Mutating a nanobody against an acyl-CoA thioesterase

The target was the acyl-CoA thioesterase of Paracoccus liaowanqingii, with this sequence: MVISPIPTFRYPISISSEEIDAMGHVNNAVYLHWVQEAVVNYWRRNSPAEAQSEFLWVALKHEITYRIPLFFGDDVEALVTATGARGSRATFMTEFKRGSQLAADVRSVWGCVDAVTRRPRRISDDIAASFFE

The starting nanobody, numbered sequentially along its chain, was: QVQLVESGGGLVQAGGSLRLSCAASGRTFSTYAMAWFRQAPGKEREFVAAVYRGGNADYADSVKGRFTISRDNAKNTVFLQMNSLKPEDTAVYYCAAFNRNQGTTSASTAAYWGQGTQVTVSS

Predicted starting complex, target first:
């Protein structure tokens, strides 16, 4: 049995000067904005049009570990991996890297909801394929 | 395998418009992210626009508001509508296909390329 590697979505992060705090590094709250941007773009880029019109995603939880500070001008990339899907929920790991250095990592839970009723929707195999293929 | 063939290039005056087409052959066109790149003489090939499976698009800052990328999955075709053309838009324009999860703004990650079509914008 051969298991394919779990795909990783790569998303470049542009650091603006407005995101730098008084200590001279990226404000810790900004990382959550970057997580949302990266995960939403993962869905936006990999899902069919009808899925985007039928389903919305709601962030339910983010657990972030800050490892090294980031500074204006750093070349940063988000690496997003879908780690599981069960029921109406999907889990993601997002790593923020400066070159080979891991600056922060985030474990996230997102809920899939019906775009009209806003009630939870089961993540079908077709939807899961947008992240795990 | 996927083959990509561009058409619609030509000579146009500044301020004019041109529509490029990229015809794709082969299986699974609808699963690729499609993009246009361009290369002016003496310059590196640069990202212009990308369109994804669902029809969402991304654009280089230099073309936002002037260019529109679109795709017709039934006809296996990608289009680039170029309005308000400037002399600096002069380049060979290339259609490219990207596997899923690859960044579309780097030429090095493209899976397939077309042969290119020349666009010349005169002042």
């Amino acid at each position: 049995m051969v298991i394919s590697p779990i795909p990783t979505f790569r998303y470049p992060i542009s650091i603006s000067s407005e995101e730098i705090d008084a200590m001279g590094h990226v404000n810790n709250a900004v990382y959550l904005h970057w997580v949302q941007e990266a995960v939403v773009n993962y869905w936006r880029r990999n899902s069919p049009a009808e899925a985007q019109s039928e389903f919305l995603w709601v962030a339910l939880k983010h657990e972030i570990t800050y490892r090294i500070p980031l500074f204006f001008g750093d070349d940063v990339e988000a690496l997003v991996t879908a780690t599981g899907a069960r029921g109406s929920r999907a889990t993601f790991m997002t790593e923020f890297k400066r070159g080979s250095q891991l600056a922060a990592d985030v474990r996230s839970v997102w809920g899939c909801v019906d775009a009209v009723t806003r009630r939870p929707r089961r993540i079908s195999d077709d939807i899961a394929a947008s992240f795990f293929e | 395998q996927v083959q990509l063939v561009e058409s619609g290039g030509g000579l146009v005056q500044a301020g004019g418009s041109l529509r490029l087409s990229c015809a794709a052959s082969g299986r699974t066109f609808s699963t690729y992210a499609m993009a246009w790149f361009r290369q002016a003489p003496g310059k590196e090939r640069e990202f212009v626009a990308a369109v994804y499976r669902g029809g969402n698009a991304d654009y280089a800052d230099s073309v936002k508001g002037r260019f529109t990328i679109s795709r017709d999955n039934a006809k296996n075709t990608v289009f680039l509508q170029m309005n308000s053309l400037k002399p600096e838009d002069t380049a060979v324009y290339y259609c490219a296909a990207f596997n899923r999860n690859q960044g579309t703004t780097s030429a090095s990650t493209a899976a397939y390329w077309g042969q290119g079509t020349q666009v010349t914008v005169s002042s």

All structures and outcomes were computed, and none was measured by experiment.

For the first candidate, Y52→G in the binder's CDR2, the predicted verdict on binding was unfavorable. The tyrosine had lain against target R45 and hydrogen-bonded to it. Glycine has no side chain to do either, which may explain the decline, although the complex could not be modelled reliably.

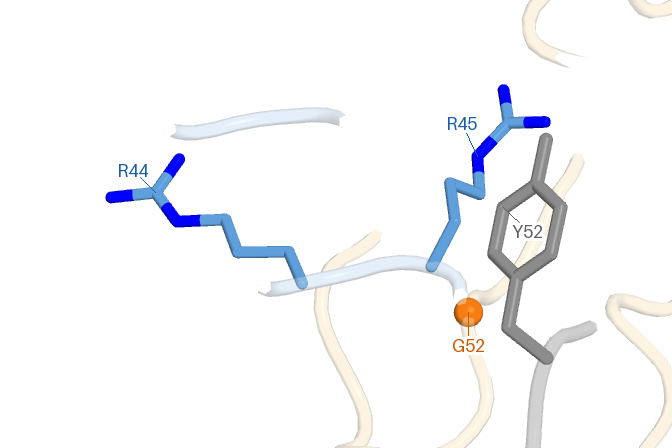
Y52→G near target R44 and R45, with the old side chain in gray, the new one in orange and the target's residues in blue. Dashes in these pictures mark polar contacts in a single prediction; the text goes by what most predictions agree on, which may be fewer bonds.

With A57→I, also in CDR2, the binder was predicted to grip the target less well. The alanine's backbone had hydrogen-bonded to target R44. A bulky, branched side chain might disturb that approach, but the new placement was too uncertain to tell.

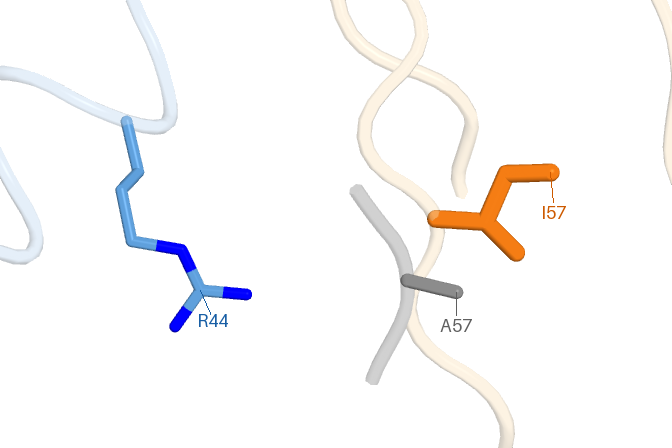
A57→I beside target R44.

The next candidate carried R100→Q in CDR3, and the predicted outcome was little change. The arginine had rested on target N46 and S130, hydrogen-bonding to N46 and the backbone of A129 and S130. With no dependable model of the glutamine complex, the tie was unexplained, and the starting design remained the baseline.

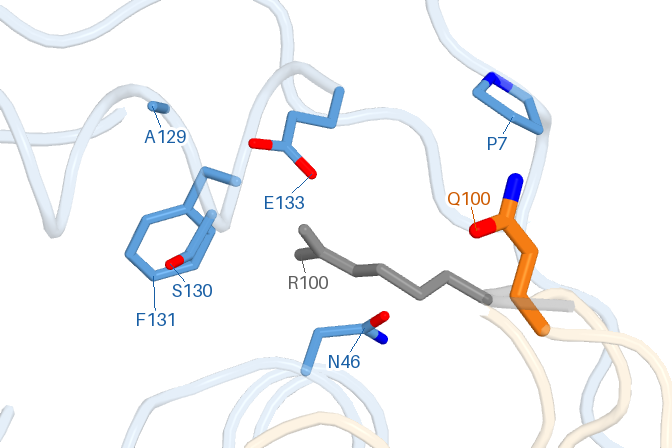
R100→Q with target P7, N46, A129, S130, F131 and E133.

For Q102→E in CDR3, the computed change in binding was a large increase. The glutamine had made no lasting contact, whereas the similarly sized but negative glutamate formed a salt bridge with target R10, and its backbone hydrogen-bonded to R45. CDR2 also adjusted: binder G54 gained a backbone hydrogen bond with target A49, while binder D58 lost its salt bridge to R45. Pairing with the positive R10 probably drove the gain, and this candidate became the baseline.

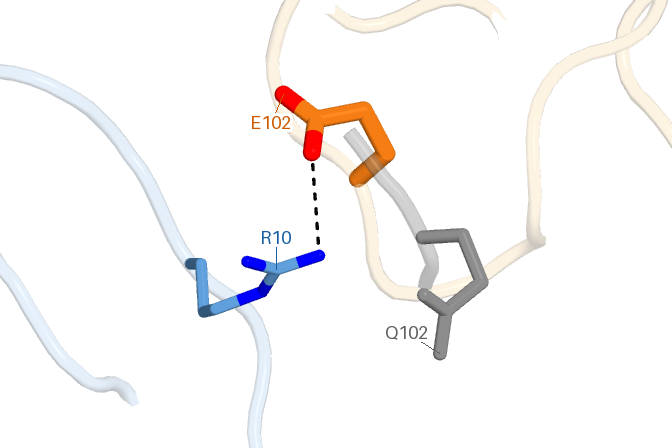
Q102→E beside target R10.

The call for S106→R in CDR3 was that predicted binding stayed about flat. The serine had no persistent contact, and the arginine only grazed target P12. The position seemed too peripheral to matter much, and the mutation was not kept.

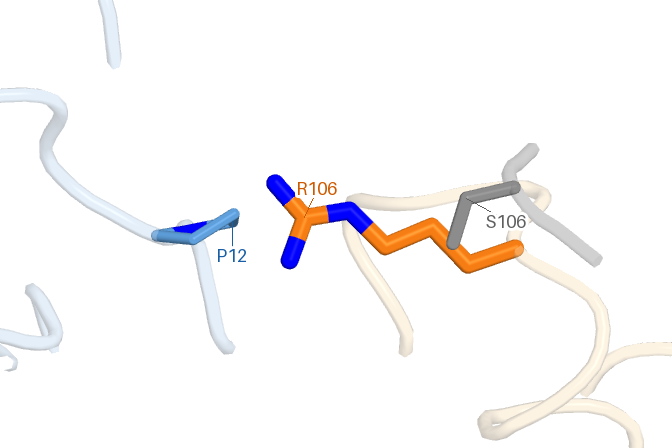
S106→R near target P12.

The G103→K variant, in CDR3, was predicted to engage the target far less strongly than the baseline did. Glycine had made a backbone-to-backbone hydrogen bond with target R10. Lysine held no stable contact, the binder shifted, and the bond between binder G54 and target A49 disappeared. This close backbone approach may have left no room for a side chain.

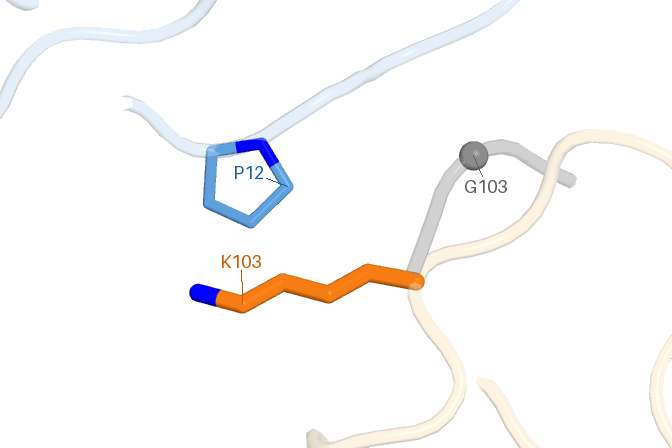
G103→K near target P12, with the old binder laid onto the new pose.

Looking at N99→D in CDR3, the predicted verdict was favorable. The asparagine had no regular partner, but aspartate, nearly identical in shape, joined binder E102 in pairing with target R10. Binder R53 also reached the backbone of target E133 and binder N101 settled against P7, although binder E102 and T104 lost backbone bonds to R45. Arginine can share its charged group between carboxylates, which probably favored the added acid. The baseline now carried N99→D/Q102→E.

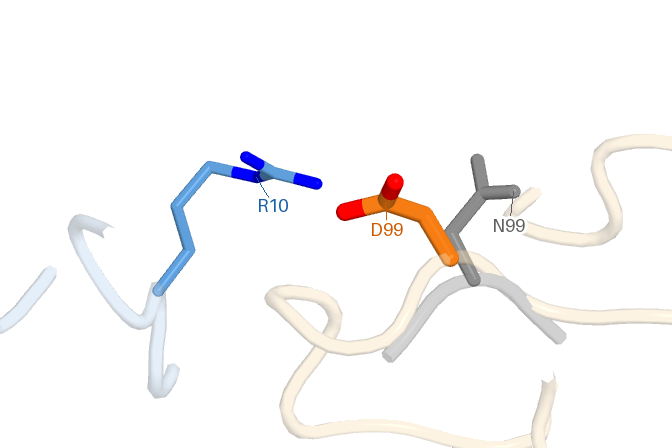
N99→D beside target R10.

With N56→D in CDR2, the modelled grip was much worse. The asparagine had hydrogen-bonded to the backbone of target R44 and S47 and nestled against R44 and A49. Aspartate traded these contacts for a salt bridge with R44, and binder R53 and G54 lost their bonds to E133 and A49. Unlike an amide, a carboxylate cannot donate hydrogen bonds to backbone carbonyls, and the new charge pair apparently did not compensate.

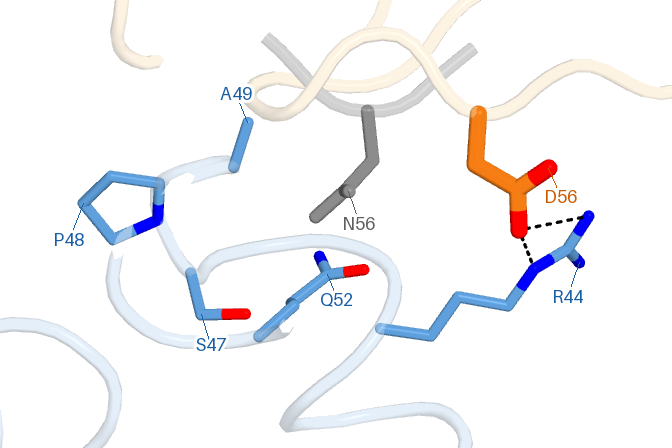
N56→D with target R44, S47, P48, A49 and Q52.

Another candidate introduced A33→S in CDR1, with essentially no change in predicted binding. Alanine had no consistent contact, and serine merely brushed target R45. Its hydroxyl seemed to add nothing useful, so the baseline stood.

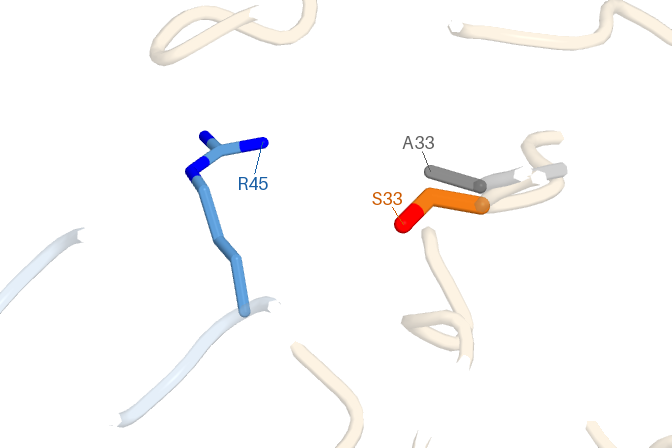
A33→S near target R45.

For G103→L, the computed change was a large decrease in binding. Glycine's backbone had hydrogen-bonded to target R10 and R45. Leucine lost those bonds and instead lay against R10, Y11 and P12, while binder R53 let go of target N46 and E133. Hydrophobic contact appeared to be a poor substitute for the close backbone fit.

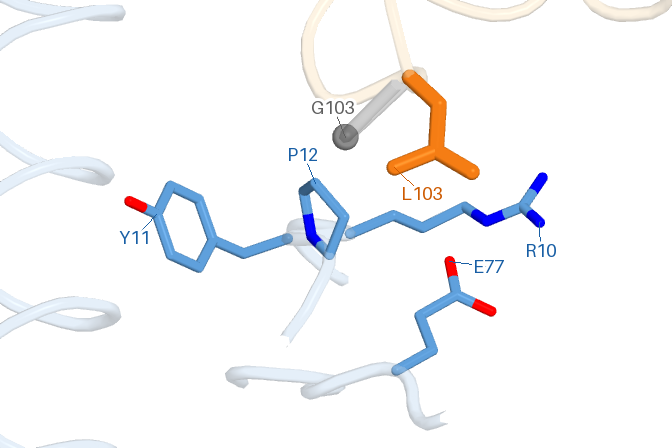
G103→L with target R10, Y11, P12 and E77, with the old binder laid onto the new pose.

The call for Y52→E was that predicted binding went sharply down. In this baseline the tyrosine simply rested on target R45. Glutamate kept contact and added a salt bridge, yet binder R53 lost its bond to target E133 and binder G54 its bond to A49. The broad aromatic ring may have positioned CDR2 in a way that a flexible acid could not.

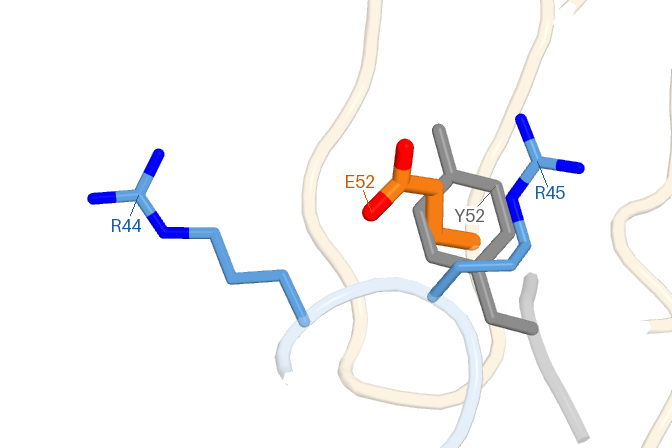
Y52→E beside target R44 and R45.

The G103→Y variant was expected to bind far less strongly than the baseline. Tyrosine spread over target R10, Y11, P12 and E77 and hydrogen-bonded to E77, but glycine's backbone bonds to R10 and R45 were gone, as were the links from CDR2 to E133 and the A49 backbone. Charged, aliphatic and aromatic replacements had all fared badly, suggesting that the absence of a side chain was what mattered.

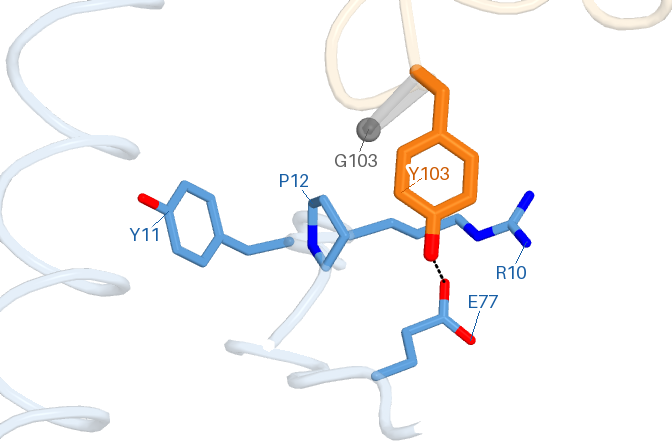
G103→Y with target R10, Y11, P12 and E77, with the old binder laid onto the new pose.

For Y52→P, the predicted verdict was strongly unfavorable. Proline still sat against target R45, as tyrosine had, but binder N56 and A57 lost their hydrogen bonds to R44. Its small ring and constrained backbone probably could not support the same loop arrangement.

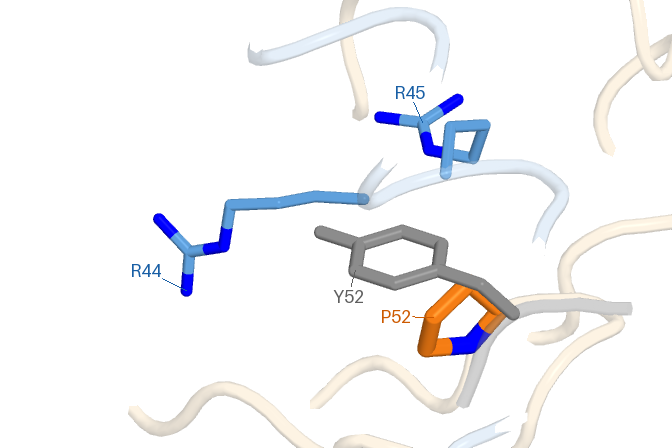
Y52→P beside target R44 and R45.

With G55→D in CDR2, the binder was predicted to hold the target much more weakly. Glycine had only skimmed target A49, and aspartate found no lasting partner. The neighboring binder residues G54 and N56 both lost contact with A49. Glycine permits backbone angles that other residues disfavor, so it may have mattered by shaping the turn.

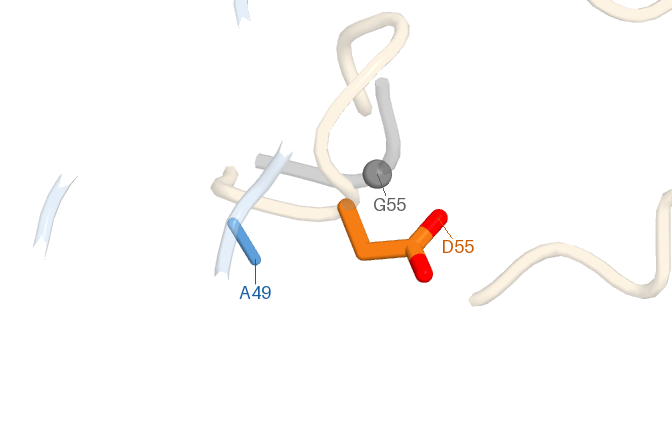
G55→D near target A49.

The next mutation was Y52→K, and the predicted outcome was a steep decline. The ring that had lain on target R45 gave way to a flexible, positive chain, and no trustworthy binding arrangement emerged. Repulsion from R44 and R45 was possible, but loss of the aromatic ring was what all the replacements here had in common.

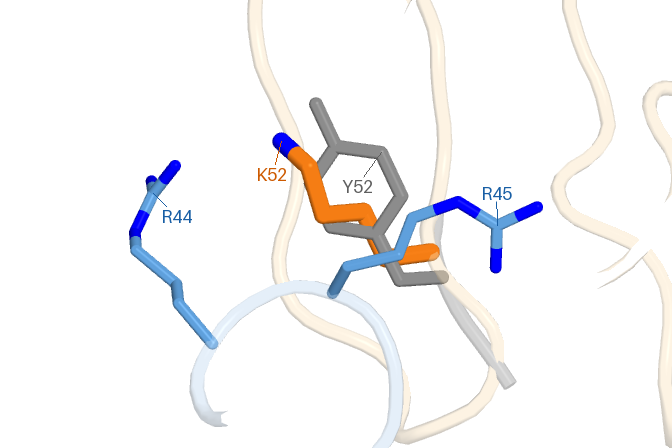
Y52→K beside target R44 and R45.

For N101→D in CDR3, computed binding decreased. The asparagine had fitted against target P7, T8 and F9, with a backbone-to-backbone hydrogen bond to R10. Aspartate kept that bond and the T8 contact but left P7 and F9, and binder D99 lost its salt bridge to R10. A charge may have been unwelcome against this largely nonpolar patch, or too close to the binder's other acids.

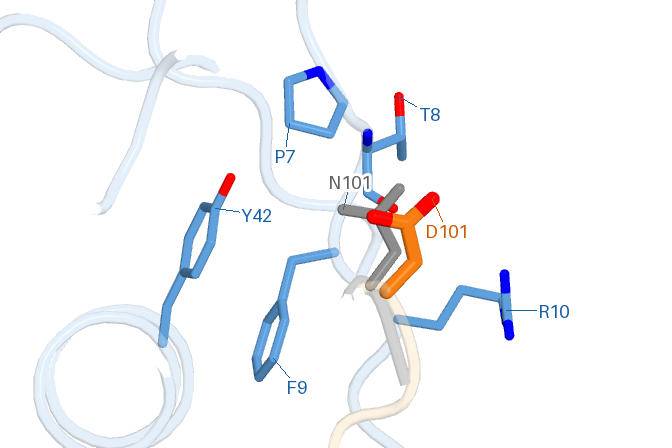
N101→D with target P7, T8, F9, R10 and Y42.

The call for D99→E was that predicted binding went down. Aspartate had paired with target R10, whereas glutamate made no enduring contact, and binder R100 and N101 lost their respective holds on target N46 and F9. The charge was unchanged, so the extra methylene probably misplaced the carboxylate.

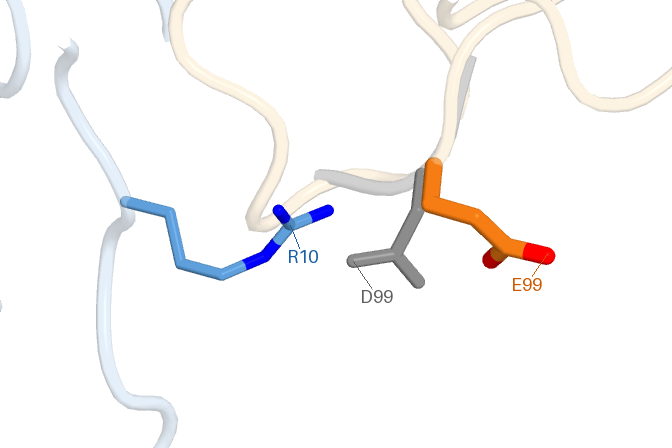
D99→E near target R10.

The E102→V variant was predicted to engage the target less strongly than the baseline did. Glutamate's salt bridge with target R10 was replaced by glancing contacts with F9, R10 and R45. Binder D99 lost its own bridge to R10 too, suggesting that E102 helped organize the arginine for both acids.

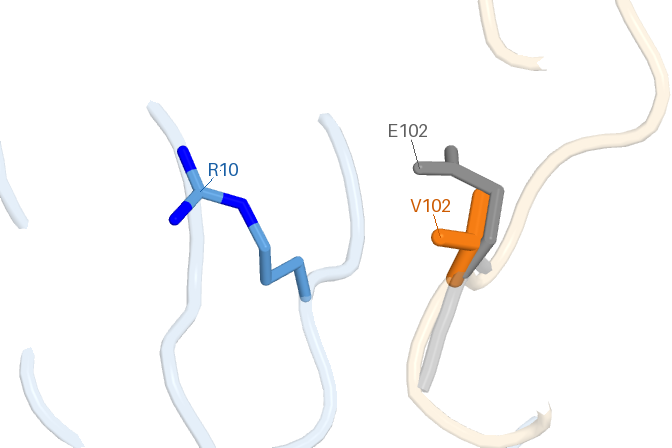
E102→V near target R10.

The best design overall was N99→D/Q102→E, with a confidently modelled interface and predicted binding far better than at the start. Its sequence was: QVQLVESGGGLVQAGGSLRLSCAASGRTFSTYAMAWFRQAPGKEREFVAAVYRGGNADYADSVKGRFTISRDNAKNTVFLQMNSLKPEDTAVYYCAAFDRNEGTTSASTAAYWGQGTQVTVSS

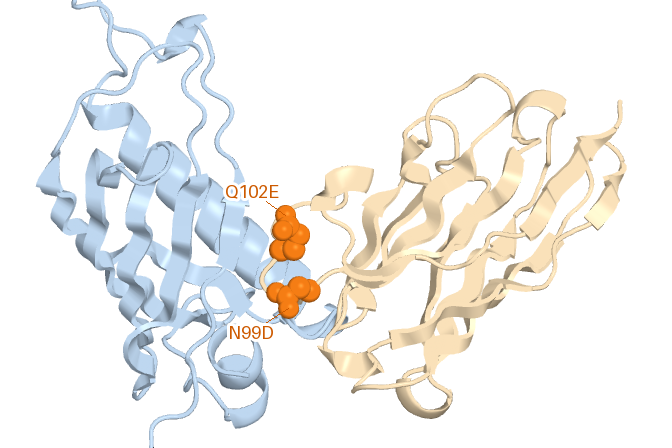
The whole final complex, with the target in pale blue, the binder in pale orange and the side chains that differed from the start as orange spheres.

The predictions favored a binder whose CDR3 surrounded target R10, with a short aspartate at 99 and a glutamate at 102. They preferred neutral asparagine at 101, against target P7, T8 and F9, and glycine at 103, where the backbone bonded to R10 and R45. Binder R100 reached target Y42, N46, S130 and E133, although its importance remained uncertain.

In CDR2, the predictions favored the aromatic Y52 against target R45, glycine at 55, the amide of N56 facing the backbone of target R44 and S47, and a small alanine at 57. Binder R53, G54 and D58 also contacted the target but were never varied, while the mutations at 33 and 106 made little difference.

The changes to avoid were bulk at binder positions 57 and 103, loss of the ring at 52, and acids at 52, 55, 56 or 101. Despite the target's arginines, negative charge was predicted to help only where it met R10 with the right reach, and new salt bridges elsewhere did not make up for the hydrogen bonds lost with them.